Designing a minibinder against a pyrin domain-containing protein

This site asks a binder to cover hydrophobic side chains on neighbouring helices while accommodating the charged residues, mostly acidic, around them. The target is a pyrin domain-containing protein from Tetraodontiformes, and the binder is a helical minibinder of 65 residues. All structures and binding changes here are computed by a model, not measured.

Target sequence: MTEQISKLLKDFLDELDDTMLREFKWYLGQHKERGSRPIQRSQLENTSRTETVDKLVQAYGAEGAVVTTVDVLYRMRLNDLATQLQNLRSTSA

Starting binder: NIKEKKKKLKKQAKMAKKLIKLLEILMKEGKSSSESVYFQYIIAKRFYKEVKKELKKVEEEEKSN

Computed backbone of the complex, before any changes:
């Protein structure tokens, strides 16, 4: 199961271009679990997609890595939506 | 522009679809599927549906030009 999950998480990260991967890592390094940050941003510096999956699984386990990945993607989506809304508000002011 | 917005939406749909597949595997194979896995599955499905709906609108706008 863990090996299957890691492969599929790699598949997911392969969809991210370099800009999106940097954003993903930024939110990942902020992600808290039970009041602490299992992965520090410095640990993600210059990591490959494979290395990033390894750190996700090491920090959260296979199930937790998937849950965390979905949460991070949701945060990236919310940030994108917030930016779009701020732009609309600015043009109407 | 509309072409750039379409590309972004297609990528978001692919990403959501891959995550939905992962969550389905966890729910099917896991004896201890947590509430957080099920919650994230619901969120991912909603996200995918919203992106597909928006993509459909953008494709219709493109055809109207």
């Amino acid at each position: 199961m863990t090996e299957q999950i890691s492969k599929l998480l790699k598949d997911f990260l392969d969809e991210l271009d370099d800009t999106m991967l940097r954003e993903f890592k930024w939110y990942l390094g902020q992600h808290k679990e039970r009041g602490s940050r299992p992965i520090q941003r410095s640990q993600l510096e210059n990591t490959s997609r494979t290395e990033t999956v390894d750190k996700l699984v090491q920090a959260y386990g296979a199930e937790g890595a998937v849950v965390t990945t979905v949460d991070v993607l949701y945060r990236m989506r919310l940030n994108d939506l917030a930016t779009q809304l701020q732009n609309l508000r600015s043009t109407s002011a | 522009n509309i072409k750039e917005k379409k590309k972004k939406l297609k990528k978001q749909a692919k990403m959501a679809k891959k995550l939905i597949k992962l969550l389905e595997i966890l729910m099917k194979e896991g004896k201890s599927s947590s509430e957080s896995v099920y919650f994230q599955y619901i969120i991912a499905k909603r996200f995918y549906k919203e992106v597909k709906k928006e993509l459909k609108k953008v494709e219709e706008e493109e055809k109207s030009n």

Each mutant is made from the running best, initially the starting binder, and compared with it. Substitutions are always in the binder.

The Lys8 to Glu mutant is predicted to perform worse than the running best. Lys8, in helix 1, forms a salt bridge with target Asp80. Glutamate would turn that attraction into repulsion, which may be why the model cannot place the mutant reliably.

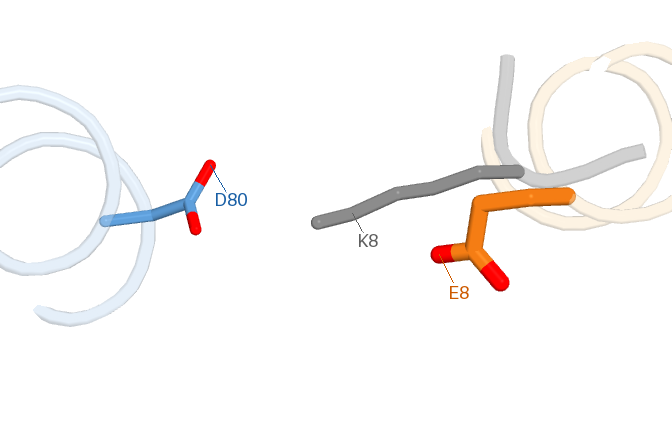
Lys8 to Glu beside target Asp80, with the old side chain gray, the new one orange and the target's residues blue. Dashes in these pictures mark polar contacts in a single prediction; only those that persist from model to model count as bonds in the text.

The predicted affinity of the Glu29 to Ala mutant comes out about even with the running best. Glu29, at the end of helix 1, rests against target Met1, which alanine hardly reaches. That contact seems to matter little, and Glu29 stays.

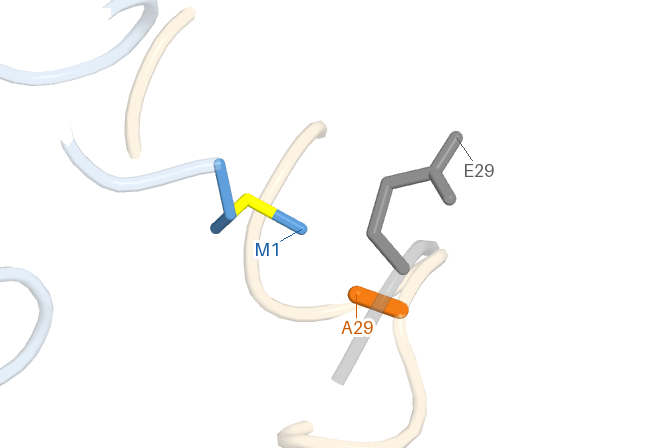
Glu29 to Ala, with target Met1.

With Leu19 to Val, computed binding comes out weaker. From helix 1, Leu19 fits against target Phe12, Val70 and Leu73, whereas the mutant has no dependable bound arrangement. Valine is shorter and less suited to a helix, so it probably fills this hydrophobic patch poorly.

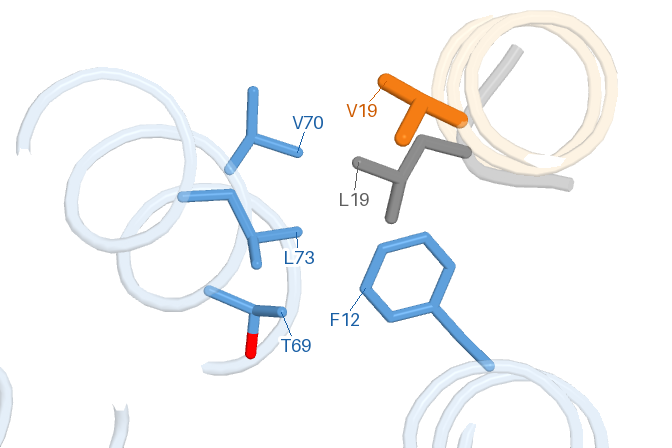
Leu19 to Val among target Phe12, Thr69, Val70 and Leu73.

The Leu19 to Gly mutant is also expected to bind less strongly. Again the model settles on no clear complex. Glycine removes the side chain altogether and tends to loosen helices, consistent with a need for leucine's reach and helical preference.

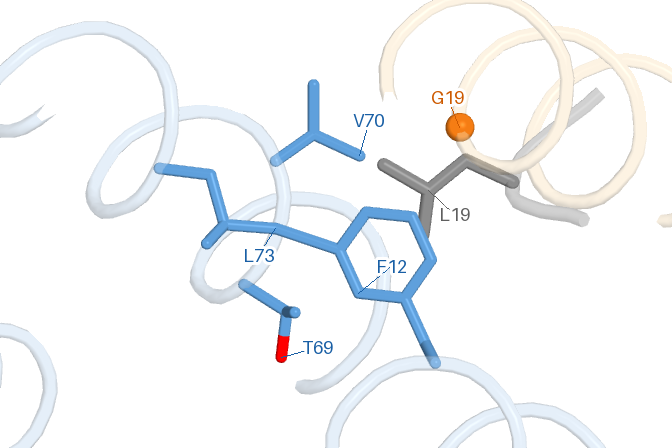
Leu19 to Gly among target Phe12, Thr69, Val70 and Leu73.

With Ser36 to Ala, the binder is predicted to hold the target much as before. Either side chain at this helix 2 position only grazes target Val67, so the hydroxyl appears dispensable. The starting binder remains the running best.

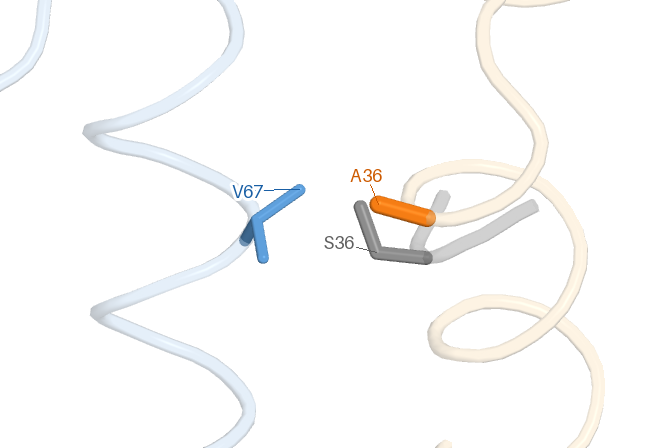
Ser36 to Ala, with target Val67.

Against the target, the Leu22 to Met mutant is predicted to perform better than the running best. Leu22, in helix 1, meets target Ile5, Leu8, Leu9 and Val66, and methionine keeps all but Ile5. Elsewhere, binder Lys11 gains a hydrogen bond to the backbone of target Glu15 and binder Ile25 reaches target Gln4, while binder Leu23 and Phe47 leave target Val70 and Leu73, respectively. The flexible, unbranched methionine may let the helix settle more comfortably. Met22 is carried forward.

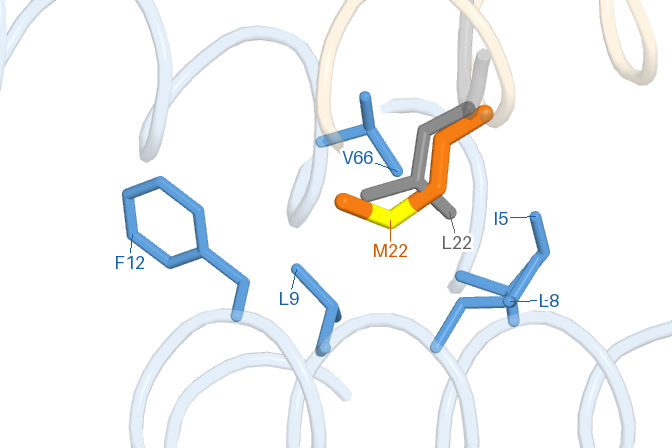
Leu22 to Met among target Ile5, Leu8, Leu9, Phe12 and Val66.

The modelled affinity of the Leu26 to Trp mutant falls far behind. Leu26, late in helix 1, nestles among target Met1, Ile5, Glu63 and Val66. With tryptophan no convincing complex emerges, suggesting that the indole ring is too large for this space.

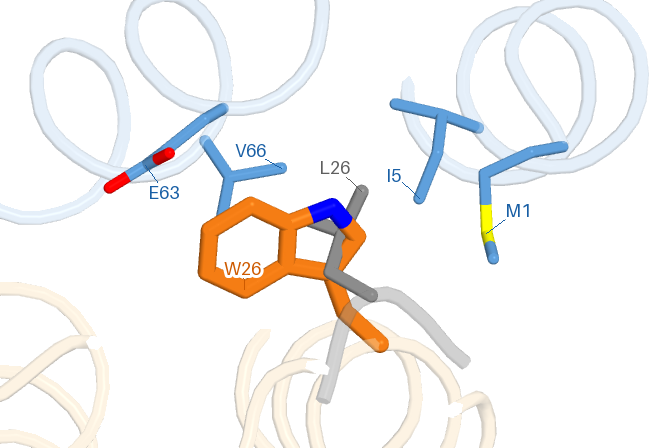
Leu26 to Trp among target Met1, Ile5, Glu63 and Val66.

With Lys11 to Arg, predicted binding is about equal to the running best. Both residues, from helix 1, donate a hydrogen bond to the backbone of target Glu15 and touch target Met20. Arginine also leans on that glutamate, but binder Lys14 loses its salt bridge to it. Gain and loss may cancel, and Lys11 stays.

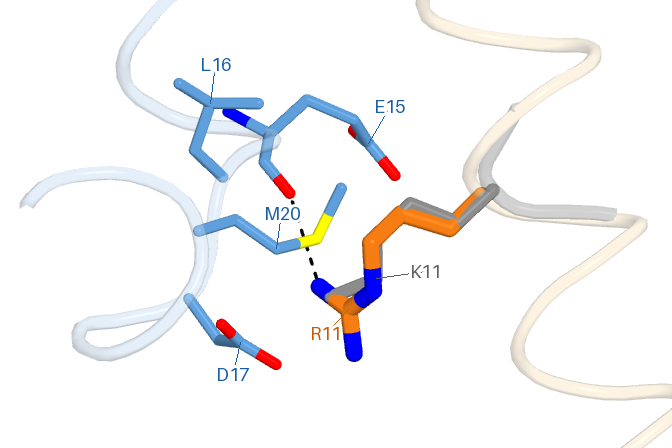
Lys11 to Arg, with target Glu15, Leu16, Asp17 and Met20.

The mutant combining Lys14 to Arg, Lys18 to Leu and Glu29 to Ala, all in helix 1, is expected to bind about as strongly. Arg14 preserves the salt bridge with target Glu15. Position 18 trades target Glu15 for Leu8 while keeping Asp11 and Phe12, and Ala29 gives up target Met1. The binder shifts, bringing its Met22 and Leu23 onto target Val70 but separating its Lys8 from target Asp80. The exchanges appear to balance, and none of these substitutions is kept.

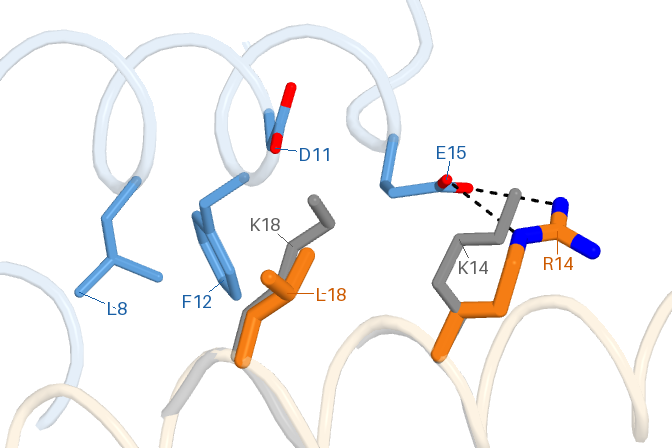
Lys18 to Leu and Lys14 to Arg, with the old binder overlaid on the new pose, near target Leu8, Asp11, Phe12 and Glu15.

With Val37 to Gln, the binder is modelled to bind less avidly. Val37, in helix 2, sits against target Glu63, while glutamine only brushes target Glu63 and Val67. Binder Lys11 swaps its backbone hydrogen bond for a salt bridge with target Asp17, and binder Met15 and Ile25 lose some packing. A compact nonpolar side chain seems to seat this helix better.

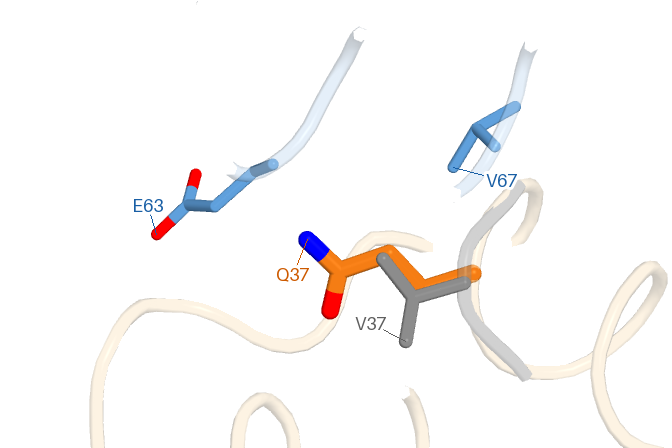
Val37 to Gln, with target Glu63 and Val67.

The mutant carrying Gln12 to Glu, Lys31 to Phe and Gln40 to Ala is predicted to perform far better than the running best. In helix 1, Gln12 scarcely meets target Arg77, whereas Glu12 forms a salt bridge with it, despite lying near the like charge of target Asp80. Loop position 31 has no lasting target contact before or after. In helix 2, Ala40 touches target Val67 and Val70, as glutamine does. Binder Ile43 and Phe47 gain packing on target Val70 and Leu73, respectively, and binder Glu54 pairs with target Arg77. Charge pairing and a closer fit of helix 2 are plausible causes, but no single substitution can be credited. All three are carried forward.

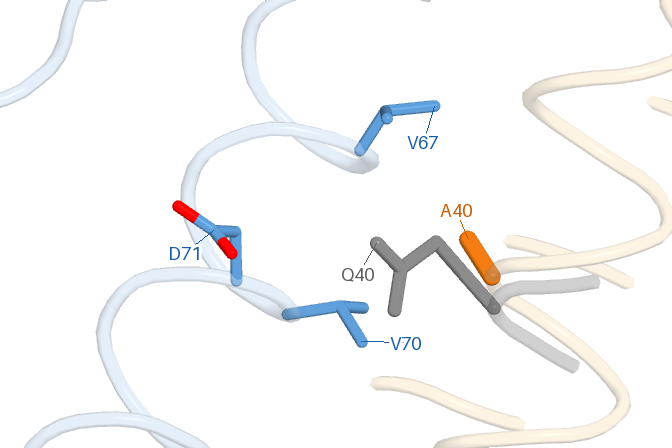
Gln40 to Ala, with target Val67, Val70 and Asp71.

The computed affinity of the Met15 to Leu mutant comes out ahead of the new running best. Both side chains, in helix 1, contact target Phe12, Glu15 and Leu16, but leucine exchanges target Met20 for Leu73. Binder Met22 also reaches target Phe12, and binder Lys11 and Lys18 add contacts with target Glu15. Branched leucine may fit the middle of the hydrophobic patch more snugly. Leu15 is kept.

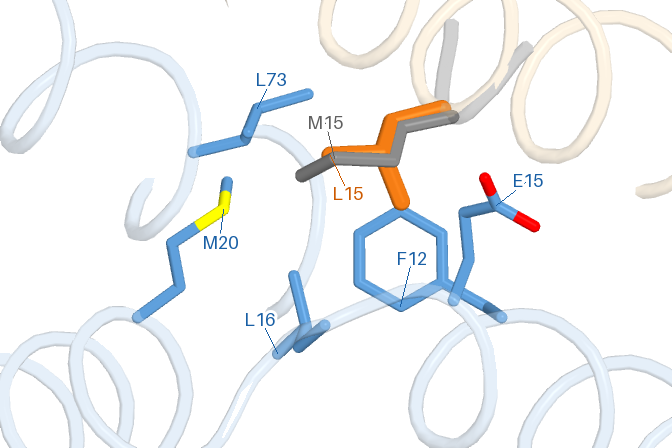
Met15 to Leu among target Phe12, Glu15, Leu16, Met20 and Leu73.

With Ser36 to Asp, modelled binding comes out about the same. Ser36 now lies against target Val67, and aspartate does likewise. Together with the alanine result, this suggests tolerance of small side chains of varied polarity. Ser36 stays.

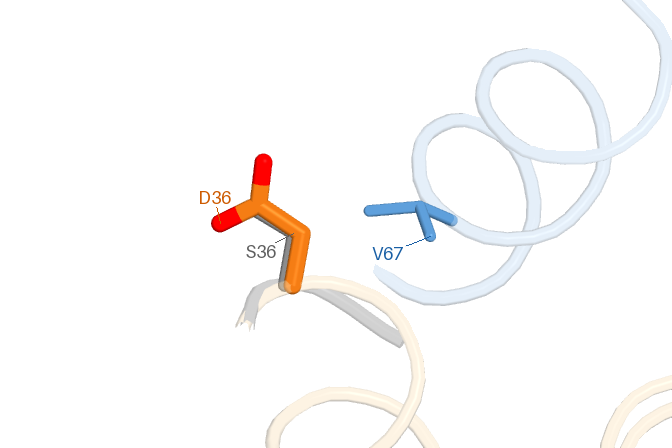
Ser36 to Asp, with target Val67.

The Leu26 to Phe mutant is expected to bind less strongly. Phenylalanine retains leucine's contacts with target Ile5, Glu63 and Val66 and adds Met1 and Ala62. However, binder Met22 loses target Phe12, and binder Ile25 loses target Gln4. As with the larger tryptophan, the ring may act as a wedge, disturbing its neighbours' fit.

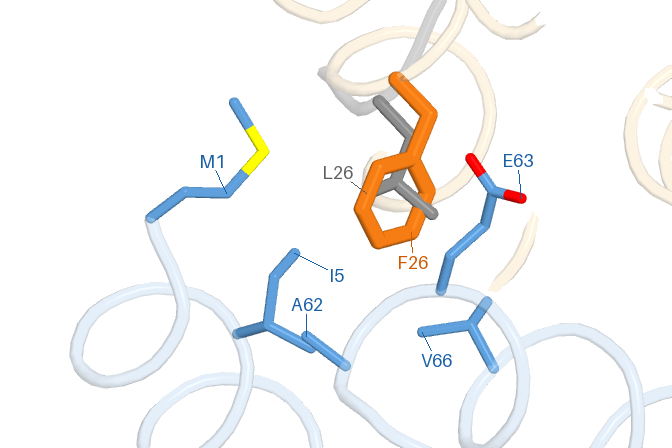
Leu26 to Phe among target Met1, Ile5, Ala62, Glu63 and Val66.

With Ala40 to Phe, the binder is predicted to hold the target less tightly. Phenylalanine covers target Val67 and Val70, like alanine, and extends to Asp71, but binder Ser32 loses its hydrogen bond to target Glu63. The added bulk may keep helix 2 and the adjoining loop from sitting properly.

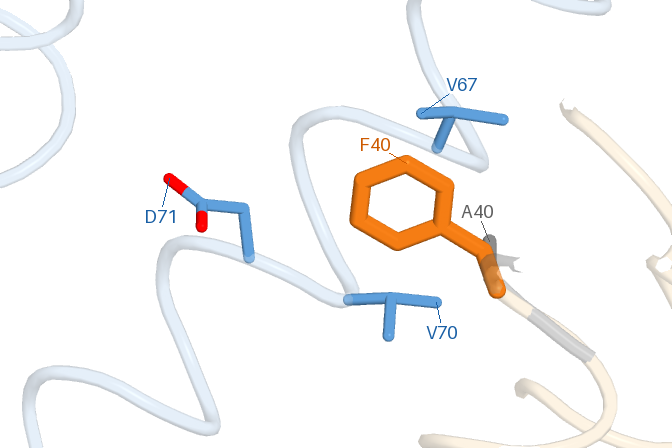
Ala40 to Phe, with target Val67, Val70 and Asp71.

In the model, the Gly30 to Val mutant performs far worse than the running best. Gly30, in the loop, only skims target Met1, while valine packs against it. Along helix 1, binder Lys11 leaves target Glu15 for Asp17, and binder Lys14 loses its packing on that glutamate. Glycine allows backbone angles that valine resists, so a strained turn could explain these distant changes.

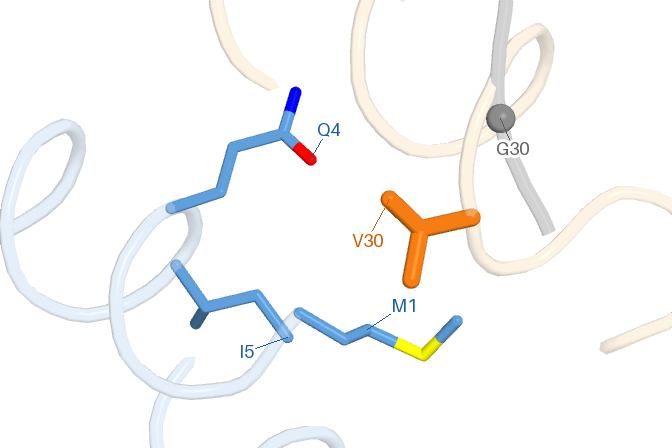
Gly30 to Val, with the old binder overlaid on the new pose, near target Met1, Gln4 and Ile5.

The predicted affinity of the Ala16 to Gln mutant comes out far behind. Both residues, in helix 1, make only glancing contact with target Leu73, so direct contacts do not explain the drop. Among other changes, binder Met22 and Phe47 lose target Phe12 and Leu73, respectively, perhaps because glutamine disturbs the packing between the binder's own helices.

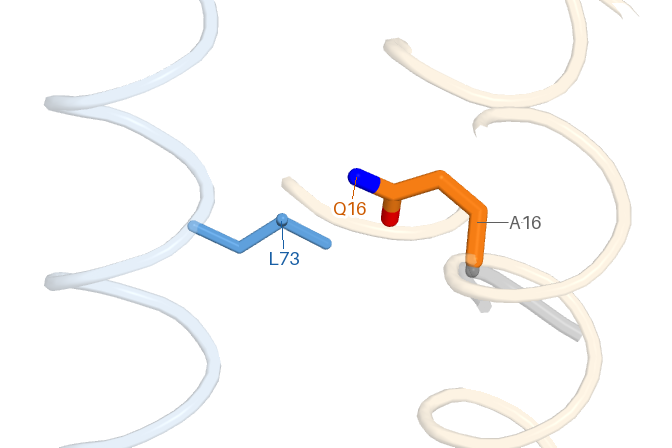
Ala16 to Gln, with target Leu73.

The best design overall carries Gln12 to Glu, Met15 to Leu, Leu22 to Met, Lys31 to Phe and Gln40 to Ala. It is predicted to bind far better than the starting binder, and its interface is modelled with confidence.

Final binder: NIKEKKKKLKKEAKLAKKLIKMLEILMKEGFSSSESVYFAYIIAKRFYKEVKKELKKVEEEEKSN

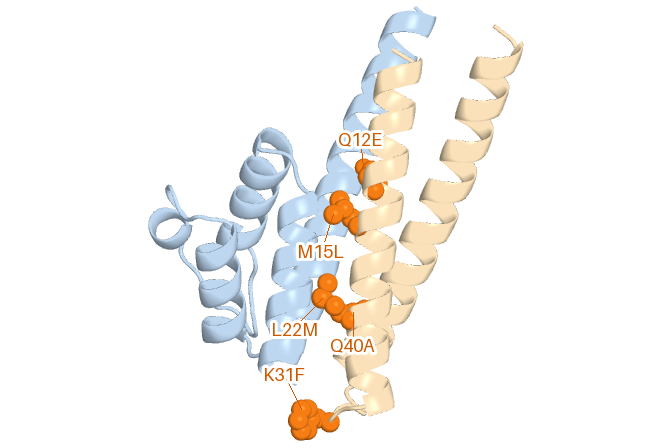
The whole final complex, with the target pale blue, the binder pale orange and side chains that differ from the start as orange spheres.

For this target, the predictions favor an aliphatic stripe on helix 1: binder Leu15, Leu19, Met22 and Leu26, covering target Ile5, Leu8, Leu9, Phe12, Val66, Val70 and Leu73. Helix 2 supports it with compact Val37 and Ala40, while its Phe47 lies over target Leu73, Tyr74 and Arg77. Around this core, the favored design matches charges: binder Lys8 with target Asp80, binder Lys11 and Lys14 with target Glu15, binder Lys18 with target Asp11, and binder Glu12 with target Arg77, though Glu12 is never tested alone.

Binder positions 11, 29 and 36 tolerate the substitutions tried. The predictions disfavor an acid at binder position 8, a shorter side chain at 19, aromatic rings at 26 or 40, glutamine at 16 or 37, and valine in place of the loop glycine at 30.